The target was a NIPSNAP domain-containing protein from Pseudomonadota.

Target sequence: MIGVGRSAQIIGDPQAAMAFAASMTEHIKGWPGVQRATCWASLAGATGTVAWWLEMTDLAAFEALNTAIASDKTYWAKVTEARDKGYFAPQSFHDNLMRQVA

Starting antibody Fv, with VH and VL each numbered sequentially: VH: QVQLVQSGAEVKKPGESLKISCKGSGYTFTNYFIGWVRQKPGKGLEWVGIIHPGGSYKRYSPSFQGLVTFSADKSSSTAYLQWSSLQASDTAIYYCARISPSGEDGPRAVWGQGTTVTVSS VL: QSVLTQPPSASGTPGQRVTISCSGGSSNIGDFGVNWYQQLPATAPKLLIYNDDERPSGVSDRFSGSKSGTSASLAISGLQSVDEADYFCAARDSSSEDLLFGGGTKLTVL

A model of the two together, with the target as the first chain:
């Protein structure tokens, strides 16, 4: 099992940013090789943080998505929307790729 | 002009091997998945599985696990479906389809014309 | 084994409106867009509707799709003899990586 995490800091309208995050999560669920996709908002600690978490079968699935994503027009339209609407601080994105140990 | 062109009809005997092809053109072959669908005579559509020709990702429907093998040749933009030992129950039309990166077909949905496989003594 | 349930047959007379249902669950129709395919005899399936209610270019506006919860519907208005075909719904399943097909509905134009 491979875990793919991404976090970002909300700087725009919180309700619109969270609605966007939910919309992106629903789209990502449709990617082949994604077994689970969730999105989380901070309850305490770094206030205004949103985190996406994907569970993927293996590195082959991750490789396939990295190659295929170039042709996912819906994904790129959503990325453009987030940028144009200013939902997230551009330098706040942090990514993590993890393997399952238990 | 996106196209999937499949190999011609096959008549085989039980126990024989077979490899059928699906050639893609008019798009970046390695950016899309190829799905395989079976239709037995007079029956509905059955999902066989999916391959990503640009890498090593393959997933077989549980009903087909161990019965068929997917492969692809990037240089010829061709995907393959293969049996090591055909059975009479493999008699069907086999379609390939281009699957969008999101796993949902959109206005770019493309199916091959089908390959009829007949397995009989 | 069909997780998506369709009636095995439907019929209508020319000019009528016919609907074909597709029932599923929250992990498929509830989470993912529904496609509808037309299959004329001895031909590959043809996409009629994608993402619940969208038509590809070149598909007649007599075909329309809708979804409510875990049920989807294909409607054919102004029924014509050329509409006689098999119709399949399809959706991705979140608990597997499979594309699910309905069992198909044979439409007869009387």

All structures and binding effects described here were predicted by computation, and none was measured experimentally.

## Step 1: VH Phe33→Tyr

The mutation VH Phe33→Tyr, in CDR-H1, was predicted to improve binding greatly. The phenylalanine had rested against Pro32 in a target loop and Ala64 and Ala68 on a target helix. Tyrosine preserved this nonpolar packing and added a hydrogen bond to the backbone of target Leu65, which probably anchored the ring.

Nearby, VH Pro101 gained contact with target Leu65, and VH Asn31 now used its backbone to bond with target Ser71. The improvement came even though VH Arg59 lost its contact with target Thr57 and its salt bridge to Asp58. This variant became the parent sequence.

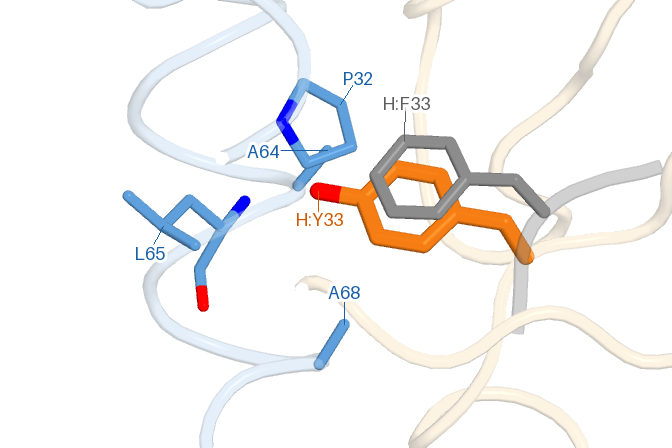
VH Phe33→Tyr, with the old side chain in gray, the new one in orange, and target Pro32, Ala64, Leu65 and Ala68 in blue. Here and below, any dashes link polar atoms that lie close in one sampled model; only those that persist from model to model count as bonds in the text.

## Step 2: VH Tyr33→Met

VH Tyr33→Met was predicted to impair binding severely. The variant could not be placed reliably on the target, so its contacts were unknown. Methionine is hydrophobic but flexible, and it presumably replaced neither the flat ring against target Pro32, Ala64 and Ala68 nor the hydroxyl bonded to Leu65. Tyrosine was retained.

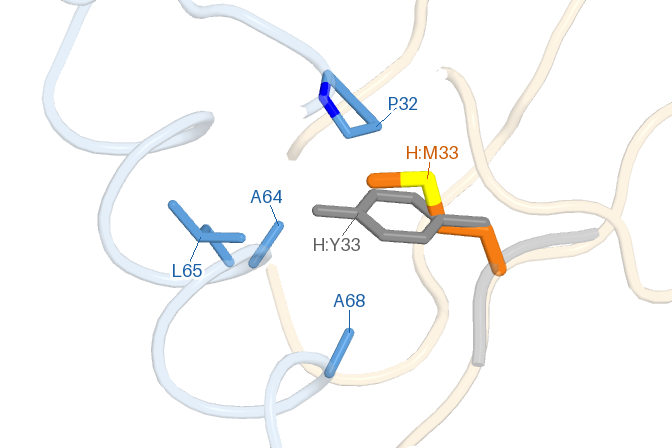
VH Tyr33→Met, overlaid on the parent pose, with target Pro32, Ala64, Leu65 and Ala68.

## Step 3: VH Ser100→Phe

In CDR-H3, VH Ser100→Phe was predicted to impair binding greatly. Serine had only grazed target Ser71, and phenylalanine merely brushed Pro32. VH Asn31 lost its bond to target Ser71, and VH Pro101 its contact with Leu65, although VH Ile50 gained packing against target Pro32 and VL Arg92 gained bonds to the backbone of Lys29 and Trp31. The bulky ring may have shifted the antibody away from the target helix. The mutation was discarded.

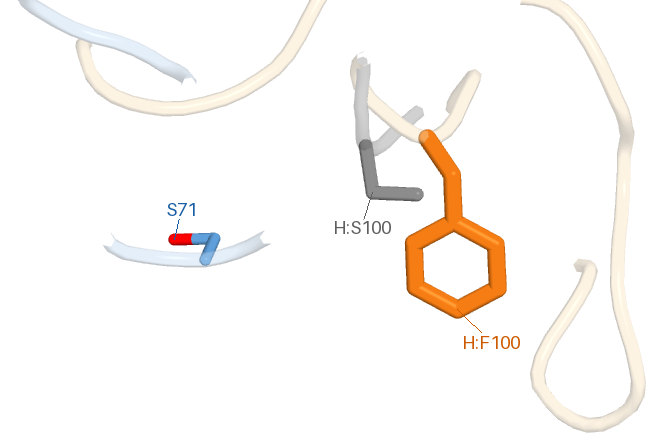
VH Ser100→Phe beside target Ser71.

## Step 4: VH Tyr33→Trp, VH Pro101→Thr and VL Arg92→Asn

Together, VH Tyr33→Trp, VH Pro101→Thr and VL Arg92→Asn were predicted to impair binding severely. In the parent sequence, VH Tyr33 had bonded to target Leu65, VH Pro101 had lain against target Trp31, Leu65, Ala68, Ser71 and Asp72, and VL Arg92 in CDR-L3 had bonded to the backbone of target Gly30. No dependable complex emerged, and this step alone could not apportion the loss. None of the mutations was kept.

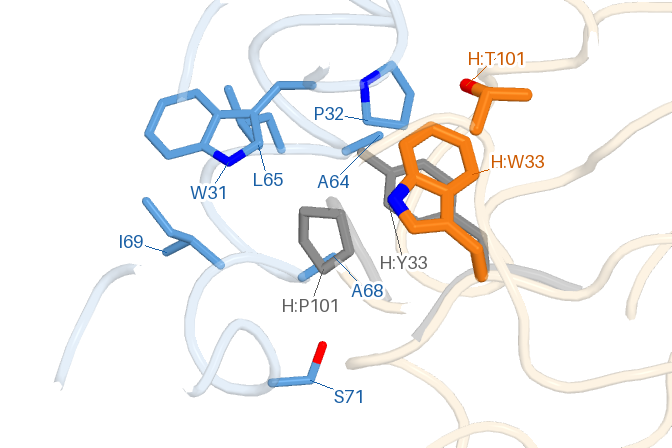
VH Pro101→Thr and VH Tyr33→Trp, overlaid on the parent pose, near target Trp31, Pro32, Leu65 and Ala68.

## Step 5: VH Pro101→Phe

VH Pro101→Phe was predicted to impair binding by a wide margin. Proline had fitted between target Trp31 and the helix bearing Leu65 and Ala68, while also restricting the CDR-H3 backbone. The placement of the variant was uncertain, but losing that compact, rigid ring was a plausible cause. Proline stayed.

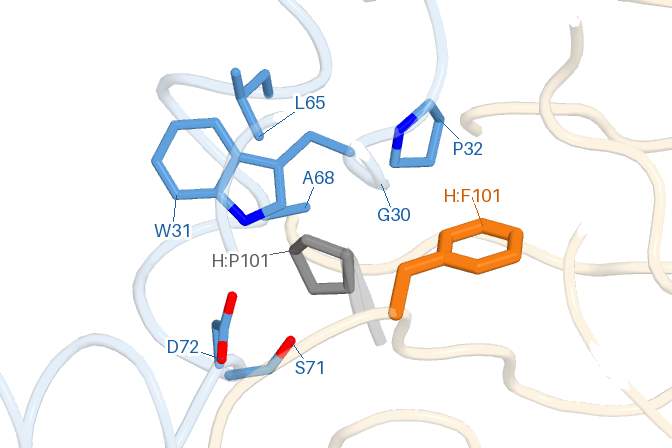
VH Pro101→Phe, superimposed on the parent pose, among target Trp31, Leu65, Ala68, Ser71 and Asp72.

## Step 6: VH Ser102→Glu

One position further along CDR-H3, VH Ser102→Glu was predicted to impair binding greatly. Serine had made only glancing contact with target His27, Trp31 and Asp72, and the variant gave no trustworthy arrangement. The site may have suited a small, neutral polar group, whereas glutamate would bring extra length and a negative charge close to Asp72. The parent sequence was unchanged.

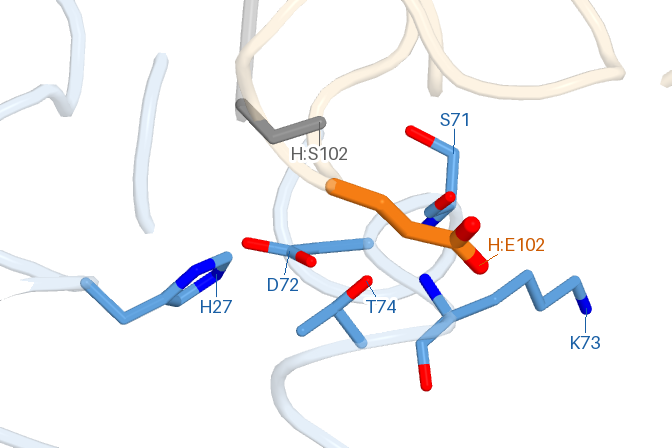
VH Ser102→Glu, overlaid on the parent pose, near target His27, Asp72, Lys73 and Thr74.

## Step 7: VH Tyr33→Trp

On its own, VH Tyr33→Trp was predicted to impair binding severely. Its new contacts could not be assigned with confidence. Tryptophan is aromatic, but its larger ring system probably could not reproduce both the packing of tyrosine and its bond to target Leu65. This mutation could therefore have sufficed for the loss in step 4, without showing that its companions were harmless. It was not adopted.

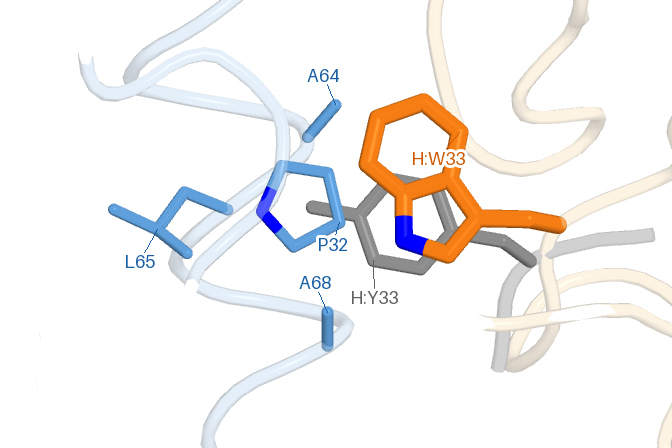
VH Tyr33→Trp with target Pro32, Ala64, Leu65 and Ala68.

## Step 8: VH Asn31→Ser, VH Tyr57→Trp and VL Arg92→Leu

Combining VH Asn31→Ser, VH Tyr57→Trp and VL Arg92→Leu was predicted to impair binding greatly. VH Asn31 had bonded through its backbone to target Ser71, and VH Tyr57 in CDR-H2 had covered target Pro32, Ala60, Ala61 and Ala64. A leucine side chain could not donate the bond that VL Arg92 had made to target Gly30. Without a reliable complex or separate variants, however, the cause remained open. The combination was dropped.

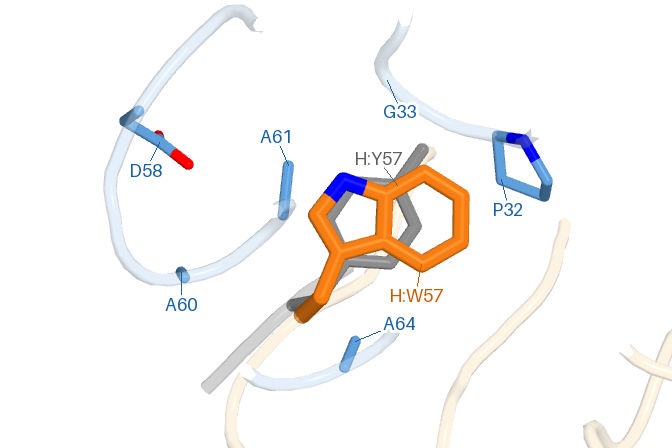
VH Tyr57→Trp, placed on the parent pose, with target Pro32, Ala60, Ala61 and Ala64.

## Step 9: VH Tyr33→Lys

VH Tyr33→Lys was predicted to impair binding sharply. No convincing bound structure was obtained. In the place of tyrosine, lysine would remove the ring and bring a charge to the nonpolar patch of target Pro32, Ala64 and Ala68, where shedding water would probably be costly. Tyrosine remained.

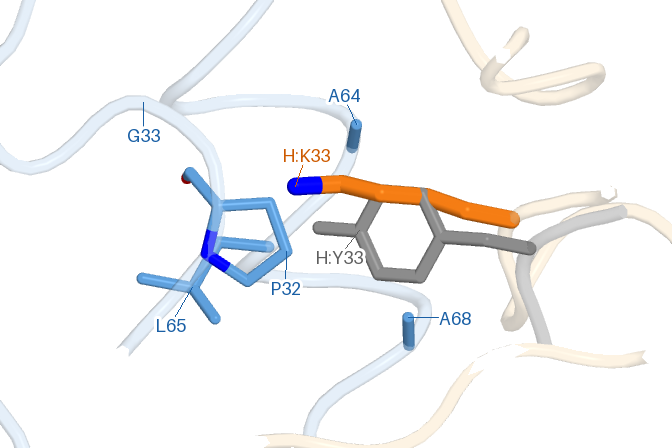
VH Tyr33→Lys, overlaid on the parent pose, near target Pro32, Gly33, Ala64, Leu65 and Ala68.

## Step 10: VH Tyr33→Leu

The mutation VH Tyr33→Leu was predicted to impair binding greatly. Leucine matched the nonpolar character of the patch but had neither a flat face nor a hydroxyl for the backbone of target Leu65. Although its position was unresolved, the result suggested that hydrophobicity alone was insufficient. It was set aside.

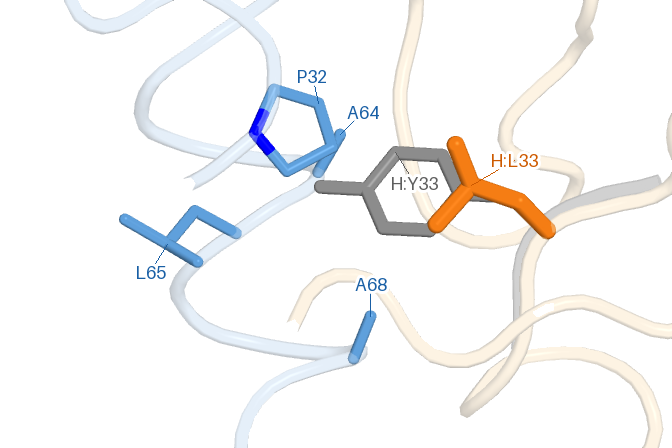
VH Tyr33→Leu, superimposed on the parent pose, with target Pro32, Ala64, Leu65 and Ala68.

## Step 11: VH Asn31→Asp, VH Tyr57→Arg and VH Ser102→Gly

As a group, VH Asn31→Asp, VH Tyr57→Arg and VH Ser102→Gly were predicted to impair binding severely. They put a negative charge on the residue that had bonded to target Ser71, replaced the ring over target Ala60, Ala61 and Ala64 with a cation, and probably loosened CDR-H3. Any of these could have mattered, and the modelled complex was too uncertain to distinguish them. The parent sequence stood.

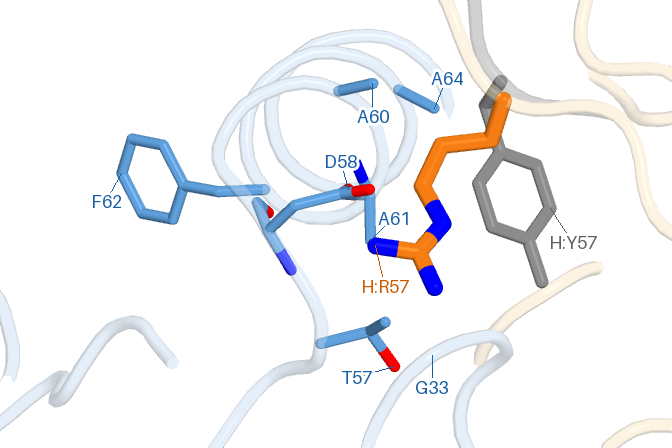
VH Tyr57→Arg, overlaid on the parent pose, near target Asp58, Ala60, Ala61 and Ala64.

## Step 12: VH Tyr33→Ile

VH Tyr33→Ile was predicted to impair binding greatly and was rejected. Like methionine, tryptophan, lysine and leucine, isoleucine left the complex poorly defined. The simplest inference was that this site favored a single flat ring, as in the original phenylalanine, and better still one with a hydroxyl able to reach target Leu65.

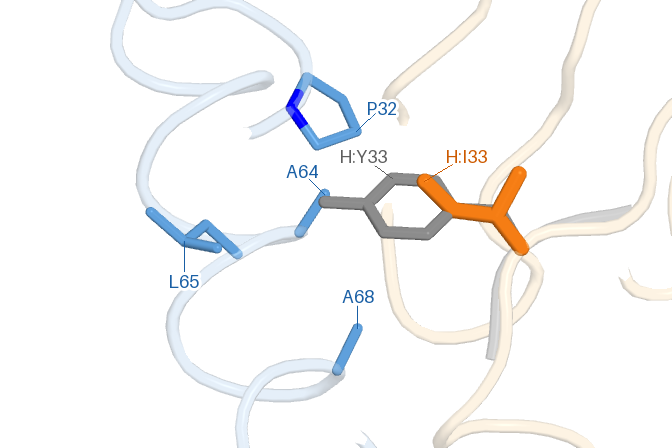
VH Tyr33→Ile, placed on the parent pose, with target Pro32, Ala64, Leu65 and Ala68.

## Step 13: VH Ser56→Thr

In CDR-H2, VH Ser56→Thr was predicted to impair binding severely. Serine had scarcely reached target Ala60, and the variant had no reliable placement, so the contacts did not explain why an added methyl group cost so much. Serine was kept.

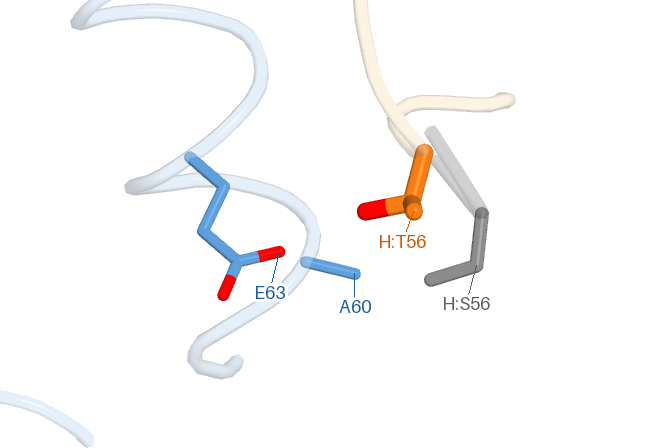
VH Ser56→Thr, overlaid on the parent pose, beside target Ala60 and Glu63.

## Step 14: VL Arg92→Lys

In CDR-L3, VL Arg92→Lys was predicted to improve binding. Arginine had donated a hydrogen bond to the backbone of target Gly30, and lysine bonded to the backbone of both Gly30 and Trp31. Here a target helix gave way to a loop, an arrangement that often leaves carbonyl oxygens free. The compact ammonium group may have fitted among them better than the broad guanidinium group, while preserving the positive charge. This variant became the parent sequence.

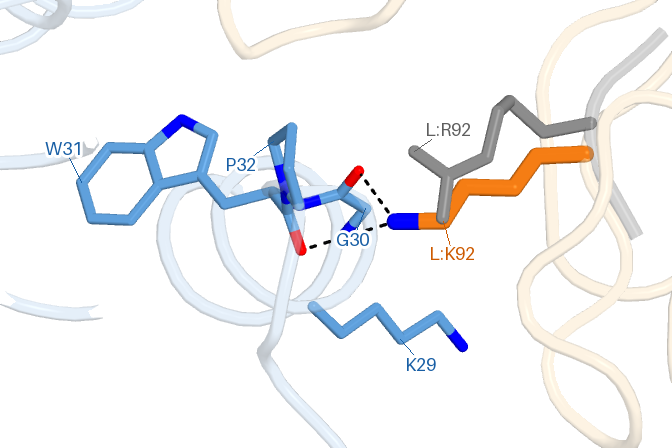
VL Arg92→Lys with target Lys29, Gly30, Trp31 and Pro32.

## Step 15: VH Gly103→Lys

The CDR-H3 mutation VH Gly103→Lys was predicted to impair binding greatly. Neither residue made a persistent contact with the target, and VH Tyr57 lost its packing against target Pro32, which hardly accounted for so large an effect. Glycine may have allowed a loop conformation unfavorable for lysine, and it was retained.

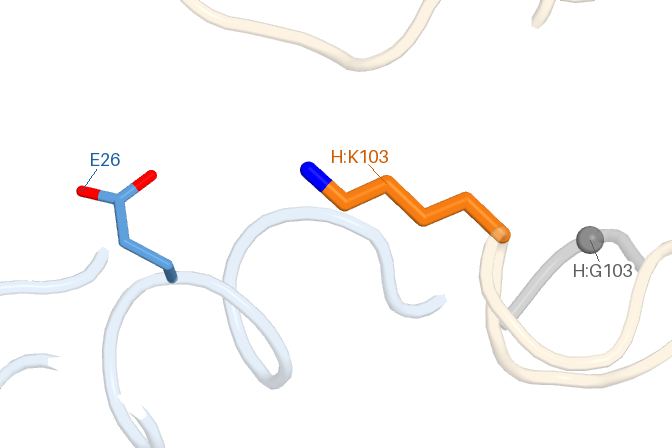
VH Gly103→Lys with target Glu26.

## Step 16: VH His52→Phe

In CDR-H2, VH His52→Phe was predicted to leave binding about the same. Histidine had lain against target Ala64 and Thr67, and the more hydrophobic phenylalanine extended this contact to Ala68. VH Asn31 meanwhile lost its backbone bond to target Ser71, perhaps offsetting the gain. The parent sequence kept histidine.

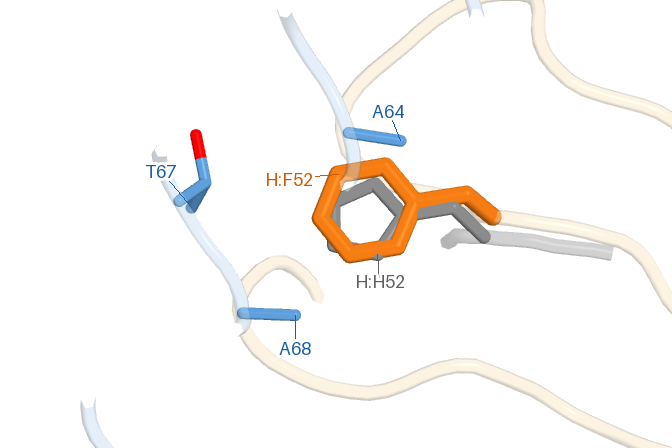
VH His52→Phe with target Ala64, Thr67 and Ala68.

## Step 17: VH Ser56→Ile

VH Ser56→Ile was predicted to impair binding severely. Again no bound arrangement could be trusted, and the marginal contact of serine with target Ala60 explained little. Isoleucine and threonine differ in polarity but both branch at the β-carbon, suggesting that CDR-H2 tolerated little bulk near its backbone here. The mutation was discarded.

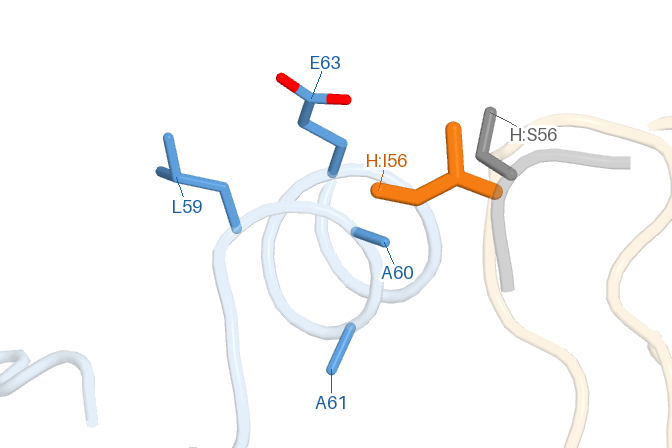
VH Ser56→Ile, overlaid on the parent pose, near target Leu59, Ala60, Ala61 and Glu63.

## Step 18: VH His52→Phe, VL Glu54→Lys and VL Ser96→Gly

Together, VH His52→Phe, VL Glu54→Lys and VL Ser96→Gly were predicted to improve binding. VH Phe52 again added target Ala68 to the contacts with Ala64 and Thr67. VL position 54, in CDR-L2, had no lasting target contact with either charge. In CDR-L3, VL Gly96 lightly touched target Val34 and Gln35, where serine had made no stable contact.

Elsewhere, VH Ile50 gained packing against target Pro32, VL Lys92 bonded to the backbone of target Lys29, and VL Glu97 met target Gln35. VH Asn31 lost its bond to target Ser71, and VH Tyr57 lost its contact with target Pro32 and a bond to the backbone of Gly33.

Since VH His52→Phe alone had been neutral, one or both VL mutations probably contributed, perhaps with glycine letting CDR-L3 settle closer. Neither was tested separately, and all three were carried forward.

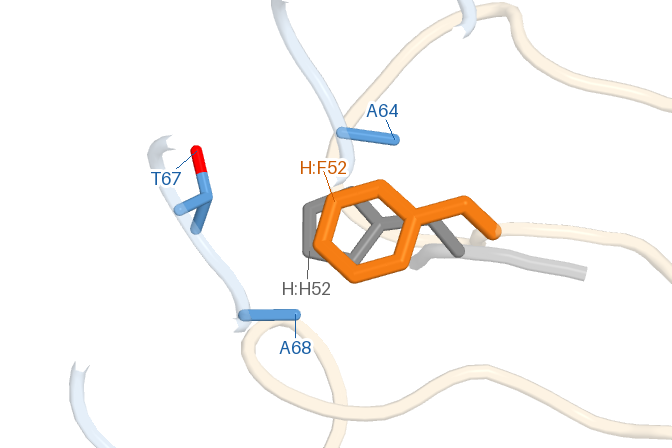
VH His52→Phe beside target Ala64, Thr67 and Ala68.

## The resulting design

The best design carried VH Phe33→Tyr, VH His52→Phe, VL Glu54→Lys, VL Arg92→Lys and VL Ser96→Gly. It was predicted to bind far better than the starting antibody, and its interface was modelled with confidence.

Final sequence: VH: QVQLVQSGAEVKKPGESLKISCKGSGYTFTNYYIGWVRQKPGKGLEWVGIIFPGGSYKRYSPSFQGLVTFSADKSSSTAYLQWSSLQASDTAIYYCARISPSGEDGPRAVWGQGTTVTVSS VL: QSVLTQPPSASGTPGQRVTISCSGGSSNIGDFGVNWYQQLPATAPKLLIYNDDKRPSGVSDRFSGSKSGTSASLAISGLQSVDEADYFCAAKDSSGEDLLFGGGTKLTVL

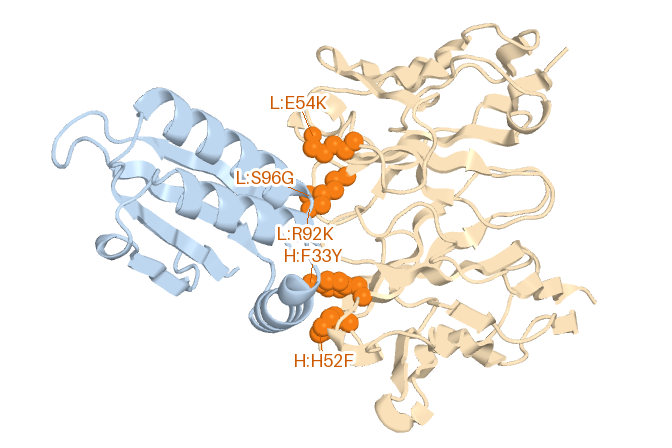
The whole final complex, with the target in pale blue, the antibody in pale orange and the mutated side chains as orange spheres.

The predictions favored rings against the nonpolar surface formed by target Trp31, Pro32 and the alanine-rich helix. The clearest preference was for tyrosine at VH 33, combining flat packing with a hydrogen bond to the backbone of target Leu65. Around it lay compact VH Pro101, aliphatic VH Ile50, aromatic VH Tyr57 and a ring at VH 52, where histidine and phenylalanine performed similarly.

Polar groups completed the interface. Lysine was favored at VL 92, where it finally bonded to the backbone of target Lys29, Trp31 and Val34. VL Glu97 bonded to target Gln35 and Thr57, and VH Glu104 to target Thr74, although neither was varied.

The predictions argued against aliphatic, positively charged or oversized side chains at VH 33, β-branching at VH 56, and larger residues at VH 100 to 103. At VH 56, 100, 102 and 103, they favored keeping serine or glycine, even where those residues made little contact with the target.